The target is the Rrf2 family nitric oxide-sensitive transcriptional repressor from Actinomadura coerulea.

Target sequence: MHLTQSTDLALRVLMLLGARDERRSAAELAESLRVAPQHMAKIVQRLRRDGFVSTTRGRGGGVVLAGGVTDLPVGEIVRVLEGPGEAVECDSPPCPLRGDCRLRGALRAAQEGFLASLNRVRLRELVADPTGPVLLSLAPPASAGAPSPVEEGL

Starting minibinder: QINFEEISPEDVAELFEEYRRRLPGSLRSRARDVRRVFRRAAERSDAEGDGAGLRIALRILRRLLEEQQQ

Predicted structure:
Amino acid sequence: MHLTQSTDLALRVLMLLGARDERRSAAELAESLRVAPQHMAKIVQRLRRDGFVSTTRGRGGGVVLAGGVTDLPVGEIVRVLEGPGEAVECDSPPCPLRGDCRLRGALRAAQEGFLASLNRVRLRELVADPTGPVLLSLAPPASAGAPSPVEEGL
Amino acid sequence: QINFEEISPEDVAELFEEYRRRLPGSLRSRARDVRRVFRRAAERSDAEGDGAGLRIALRILRRLLEEQQQ
């Protein structure tokens, strides 16, 4: 099955925040995930609206996971992020494929199987080893800026 | 009718349990993990105060009930 780009990015934000339990700015998230700042702002607003994150404004502000979110089953997170899913315009105007109930039924069943598999995993487990260290390398501490000396002779 | 952003933690807990009891047994395992999230969010709301984790737990449970009606 196929997640929207917006849902995929939202999941990555939640994983990044879950791996390092720290408040991070939208700018830091955009840099870590290599996403345009405007696009990240929209994702953060969506996550805040749905209750996945809390946000504060100002210099010391940022984005943090809401309490308990790391215990959510991943499939349930995806269901909320995908929403009612109006991917096909079946109602207005009437779609010629509206009569294909068997195809829609099969696709729904496949989607439920996909989400059921994701529900075997909680967000906390996604950010554990071996994925956690990779996520931390993508979001270094804010004091990263000193050049690393390069030593020859090893 | 219900404004999740203005509900007291006690009212949120009552609504959550009402929704959970209405779920069929086939969804019980999905509701159990959400209940654990709700409990942890409730424990933190005394310290944090914004209610976001309680809201997402309620939203998920309401969504499970809506799936039953389809």

Every structure and every effect on binding here is a computed best guess, and nothing has been measured.

In the first round, we change the binder's glutamate 17 to alanine, arginine 21 to tyrosine, isoleucine 56 to leucine and arginine 59 to lysine: a far better binder, by prediction. Leu56, in helix 3, keeps its predecessor's contacts with the target's Gly51, Phe52 and Val80, but trades Asp50 for the more suitably hydrophobic Leu72. Lys59 replaces hydrogen bonds to the target's backbone with a salt bridge to that same Asp50. Either could help, while positions 17 and 21, in helix 1, make no lasting contact. This design becomes the template, the base for further mutations.

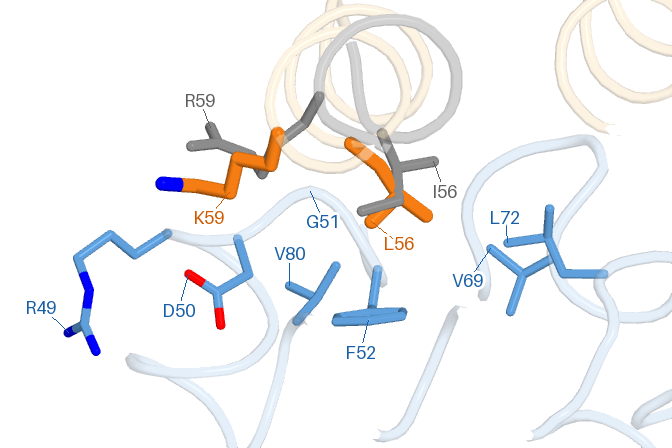
Isoleucine 56 to leucine and arginine 59 to lysine, with old side chains in gray, new ones in orange, and target residues including Asp50, Phe52 and Leu72 in blue. Here and below, any dashes link polar atoms that lie close in one sampled model; the text counts only contacts that most of the models share.

The model suggests that phenylalanine 38 to leucine, leucine 56 to valine, lysine 59 to glutamate and glutamate 66 to isoleucine leave affinity far lower than before. There is no reliable pose, so we can only reason from the template. Two side chains resting on the target's Leu72 shrink, and Glu59 would face its Asp50 with the same charge.

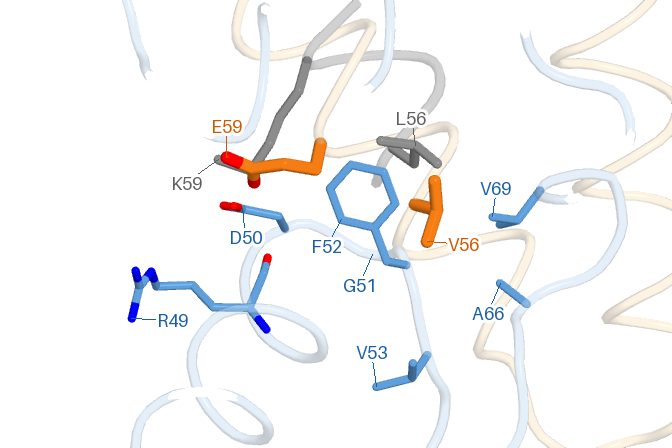
Leucine 56 to valine and lysine 59 to glutamate, overlaid on the template pose near the target's Asp50 and Phe52.

Round three brings aspartate 50 to asparagine, leucine 56 to tyrosine, isoleucine 60 to valine and glutamate 66 to arginine. Predicted outcome: a large loss of affinity. The binder cannot be placed with confidence. Its positions 50 and 66 only graze the target, so suspicion falls on 56 and 60, which both lean on the target's Leu72. Tyrosine may be too bulky, and valine too short.

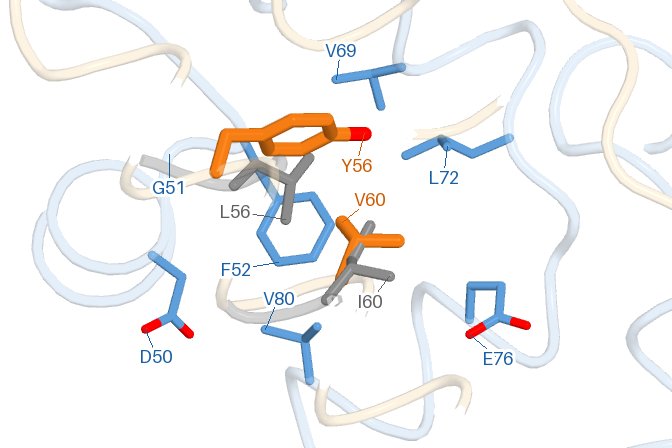
Leucine 56 to tyrosine and isoleucine 60 to valine, overlaid on the template pose near the target's Phe52, Leu72 and Val80.

Now arginine 30 to tryptophan, arginine 55 to glutamine, leucine 56 to methionine and glutamate 66 to isoleucine: a much worse binder, as modelled, with no dependable pose. Tryptophan cannot replace the salt bridge from Arg30, in helix 2, to the target's Glu76. Arg55's hydrogen bond to the backbone of the target's Arg48 is also at risk, so we cannot single out the methionine.

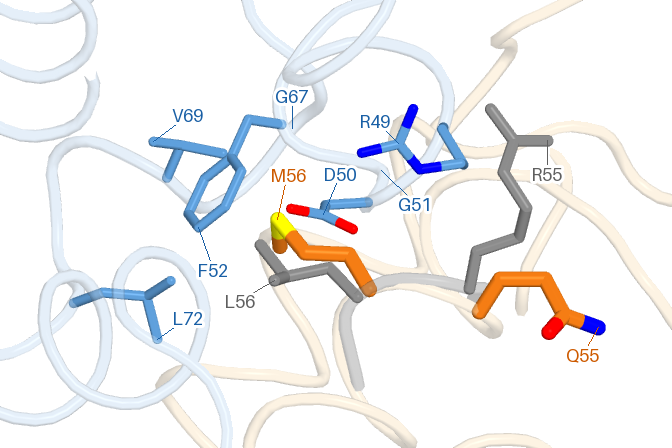
Leucine 56 to methionine and arginine 55 to glutamine, overlaid on the template pose near the target's Arg49, Gly51 and Phe52.

The model suggests that arginine 30 to glutamate, aspartate 50 to glutamate, alanine 52 to serine and glutamate 66 to asparagine leave affinity far below the template's. The pose is uncertain. Glu30 might suit the target's Arg79, but would repel its Glu76, and Ser52 puts a polar group where a methyl sat against the target's Gly51.

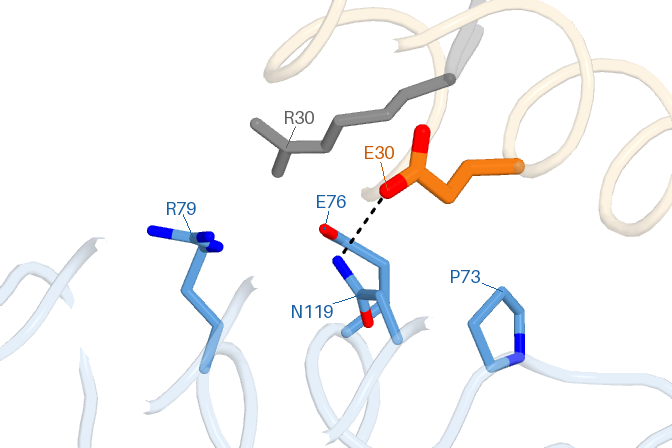
Arginine 30 to glutamate, with the target's Glu76 and Arg79.

Next come arginine 30 to glutamate, alanine 41 to glutamine, leucine 56 to histidine and arginine 63 to phenylalanine. Predicted outcome: a steep loss of affinity. No convincing complex emerges. Besides the charge reversal at 30, polar histidine enters a hydrophobic patch, and glutamine may crowd the target's Gly67, where Ala41 fitted.

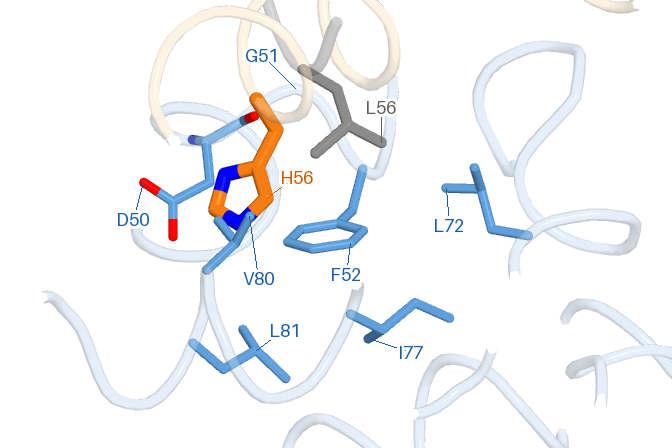
Leucine 56 to histidine, overlaid on the template pose near the target's Phe52, Leu72 and Val80.

In round seven, lysine 59 to histidine and arginine 63 to proline: a far worse binder, the prediction says, and no trustworthy pose. Histidine, mostly neutral, is a poor salt-bridge partner for the target's Asp50. Arg63 only brushes the target, but proline could disrupt helix 3 itself.

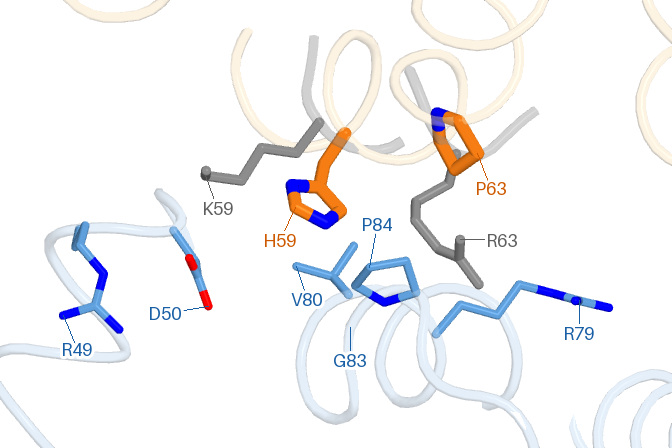
Lysine 59 to histidine and arginine 63 to proline, overlaid on the template pose near the target's Asp50, Arg79 and Pro84.

The model suggests that glutamate 14 to arginine, arginine 20 to leucine and arginine 63 to tyrosine leave affinity lower than before. Tyr63 settles against the target's Arg79, Val80 and Pro84, more fully than arginine did, while the binder's Leu56 loses touch with Leu72. Positions 14 and 20 stay clear of the target, and the contacts alone don't tell us which mutation costs us.

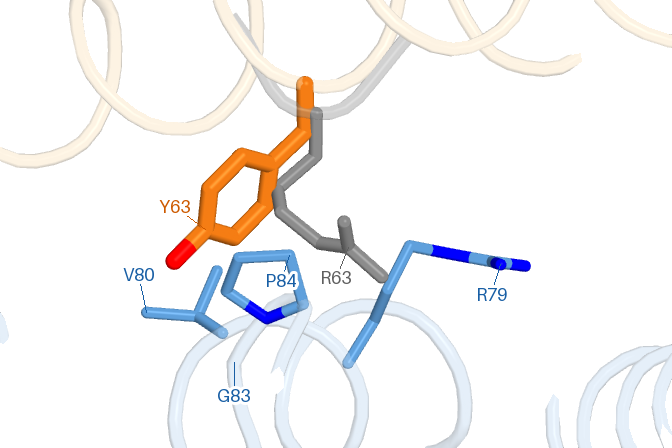
Arginine 63 to tyrosine, with the target's Arg79, Val80, Gly83 and Pro84.

Round nine combines arginine 30 to histidine, valine 37 to histidine, phenylalanine 38 to lysine and alanine 52 to isoleucine. Predicted outcome: a large loss of affinity. The model finds no firm placement. Val37 and Phe38, in helix 2, both cover the target's Leu72, and polar replacements probably spoil that cover. The bridge to its Glu76 is likely gone too.

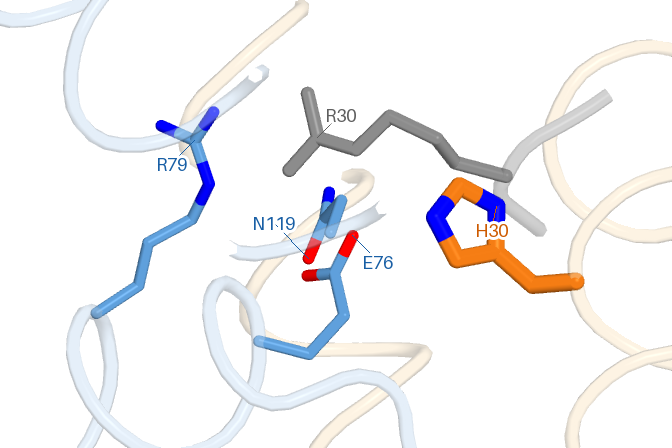
Arginine 30 to histidine, overlaid on the template pose near the target's Glu76 and Arg79.

Then arginine 30 to tyrosine, leucine 56 to phenylalanine and glutamate 67 to arginine: a much weaker predicted binder, without a credible pose. Arg30 and Glu67 pair with the target's Glu76 and Arg79, respectively, and neither replacement offers the matching charge. Phenylalanine may also overfill leucine's space.

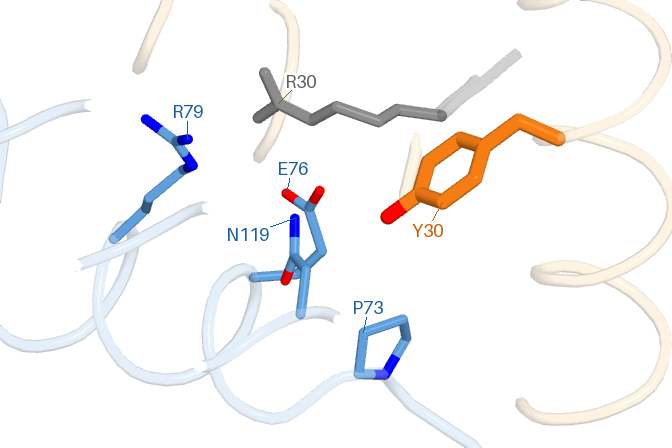
Arginine 30 to tyrosine, overlaid on the template pose near the target's Pro73, Glu76 and Arg79.

The model suggests that arginine 20 to leucine and glycine 49 to glutamine leave affinity higher than before. Neither position holds a contact, before or after, and the only new feature is the binder's Arg55 nearing the target's like-charged Arg48. So contacts don't explain the gain, though replacing a flexible glycine may steady helix 3. Both mutations join the template.

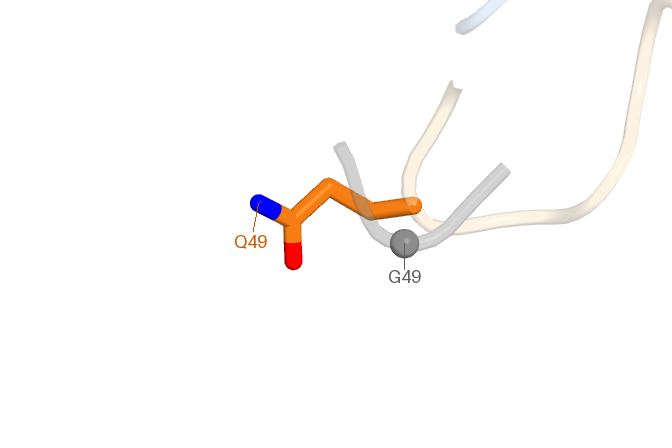
Glycine 49 to glutamine, with no target residue near enough to draw.

For round twelve, we have asparagine 3 to aspartate, arginine 30 to asparagine, valine 37 to alanine and aspartate 50 to isoleucine. Predicted outcome: a heavy loss of affinity. The binding mode is unresolved. Position 3 is away from the interface, but the other mutations forfeit the bridge to the target's Glu76, some bulk against its Leu72, and a hydrogen bond that this template makes to its Ser54.

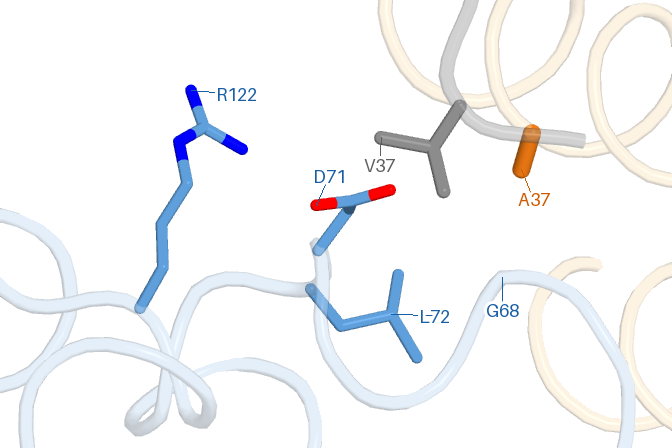
Valine 37 to alanine, overlaid on the template pose near the target's Gly68, Asp71 and Leu72.

Now alanine 13 to leucine, aspartate 50 to isoleucine and arginine 63 to tyrosine: a better binder, as predicted by the model. Arg63 rested on the target's Arg79, and the broad ring of Tyr63 also covers Val80, Gly83 and Pro84. Leu13 and Ile50 make no lasting contact, but the binder's Glu48 takes over at the target's Ser54, and Gln49 now reaches its Val64 and the backbone of Leu65. All three mutations join the template. Notice that Tyr63 and Ile50 each appeared in a losing round, so a combination's fate need not be that of its parts.

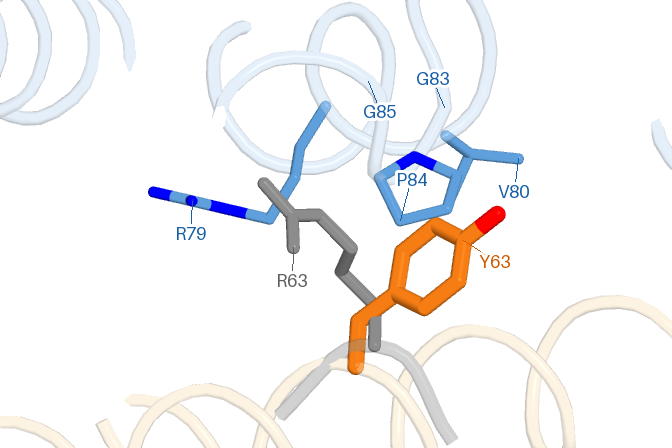
Arginine 63 to tyrosine, with the target's Arg79, Val80, Gly83, Pro84 and Gly85.

The model suggests that glutamate 48 to aspartate, alanine 52 to phenylalanine, tyrosine 63 to leucine and glutamine 70 to lysine leave affinity far lower. No pose is convincing. Asp48 may fall short of the target's Ser54, Phe52 of the binder may crowd its Gly51, and Leu63 gives up the ring. Lys70 also puts a positive charge where glutamine hydrogen-bonded to the target's Arg108.

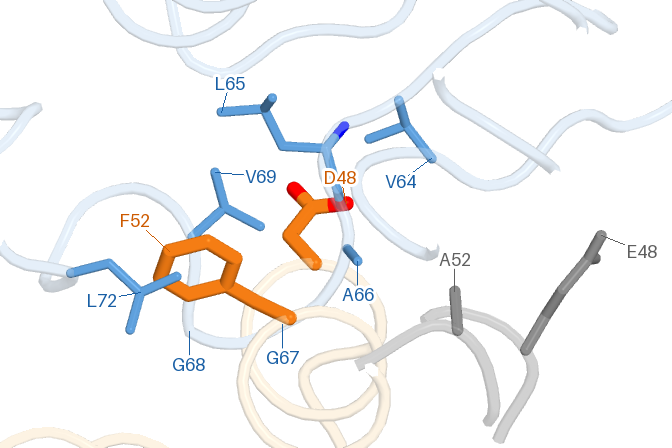
Alanine 52 to phenylalanine and glutamate 48 to aspartate, overlaid on the template pose near the target's Val64, Ala66 and Gly67.

Next, tyrosine 19 to glutamate, aspartate 33 to arginine and valine 37 to alanine. Predicted outcome: a large loss of affinity. Position 33 exchanges a salt bridge with the target's Arg122 for contact with Pro73 and a hydrogen bond to the backbone of Asn119. Ala37 keeps the target's Asp71 but loses Gly68 and Leu72. Those losses apparently outweigh a new bridge from the binder's Arg40 to Asp71, though Glu19, away from the target, might also unsettle the fold.

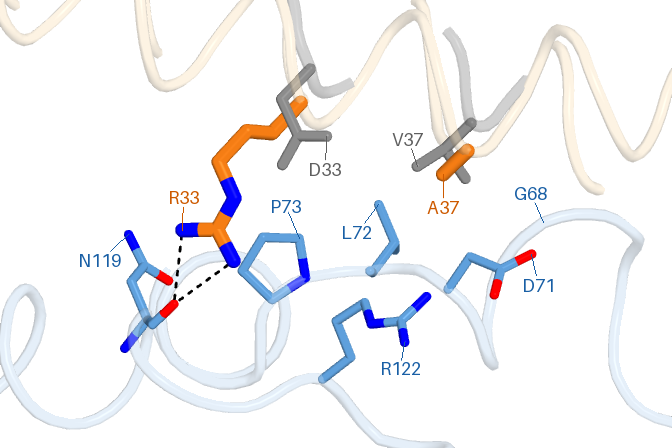
Valine 37 to alanine and aspartate 33 to arginine, with the target's Asp71, Leu72, Pro73 and Arg122.

Then valine 37 to tyrosine, phenylalanine 38 to leucine, arginine 55 to aspartate and glutamate 67 to leucine: a far poorer binder in the prediction, with no reliable placement. The first two reshape the surface against the target's Leu72. The others presumably sacrifice the hydrogen bond to its Arg48 backbone and the bridge to its Arg79.

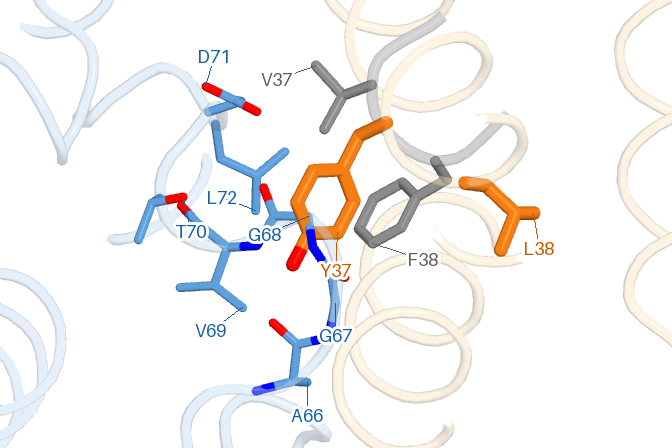
Valine 37 to tyrosine and phenylalanine 38 to leucine, overlaid on the template pose near the target's Gly68, Asp71 and Leu72.

The model suggests that lysine 59 to alanine and glutamate 67 to lysine leave affinity far lower than before. Again the pose is uncertain. Alanine cannot pair with the target's Asp50 and is probably too short to reach Val80, while Lys67 would repel its Arg79. Both salt bridges go together, so we cannot divide the blame.

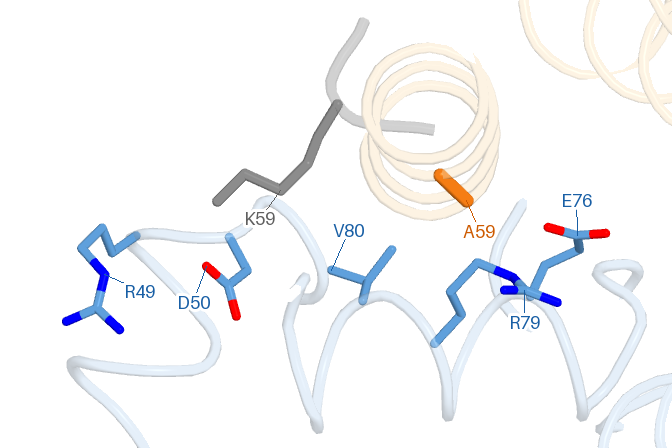
Lysine 59 to alanine, overlaid on the template pose near the target's Asp50 and Val80.

The best design is therefore the one from round thirteen, carrying the mutations of rounds one and eleven as well. It has a confidently modelled interface and is predicted to bind far better than the start.

Final sequence: QINFEEISPEDVLELFAEYLYRLPGSLRSRARDVRRVFRRAAERSDAEQIGAGLRLALKILRYLLEEQQQ

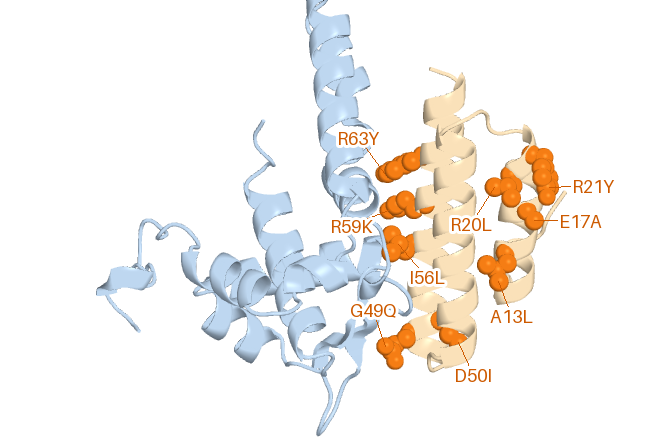
The whole final complex, with the target in pale blue, the binder in pale orange and side chains that differ from the start as orange spheres.

So what does this target want? Since mutations always came in groups, each preference is an inference. The predictions favor hydrophobic cover for the target's Leu72, supplied by the binder's Val34, Val37, Phe38, Leu56 and Ile60, with Leu56 also reaching Phe52 and Val80. They favor small alanines at 41 and 52, against the target's Gly67 and Gly51, and a tyrosine at 63, over its Arg79 to Pro84 stretch.

Around that core, they favor matched charges: the binder's Arg30 with the target's Glu76, Asp33 with Arg122, Lys59 with Asp50, and Glu67 with Arg79. At the edges, the binder's Glu48 rests on Ser54, Gln49 and Arg55 hydrogen-bond to the target's backbone, and Gln70 hydrogen-bonds to its Arg108. The predictions argue against removing or reversing those paired charges, putting proline in helix 3, enlarging the small alanines, and making the side chains around the target's Leu72 polar, shorter or much bulkier.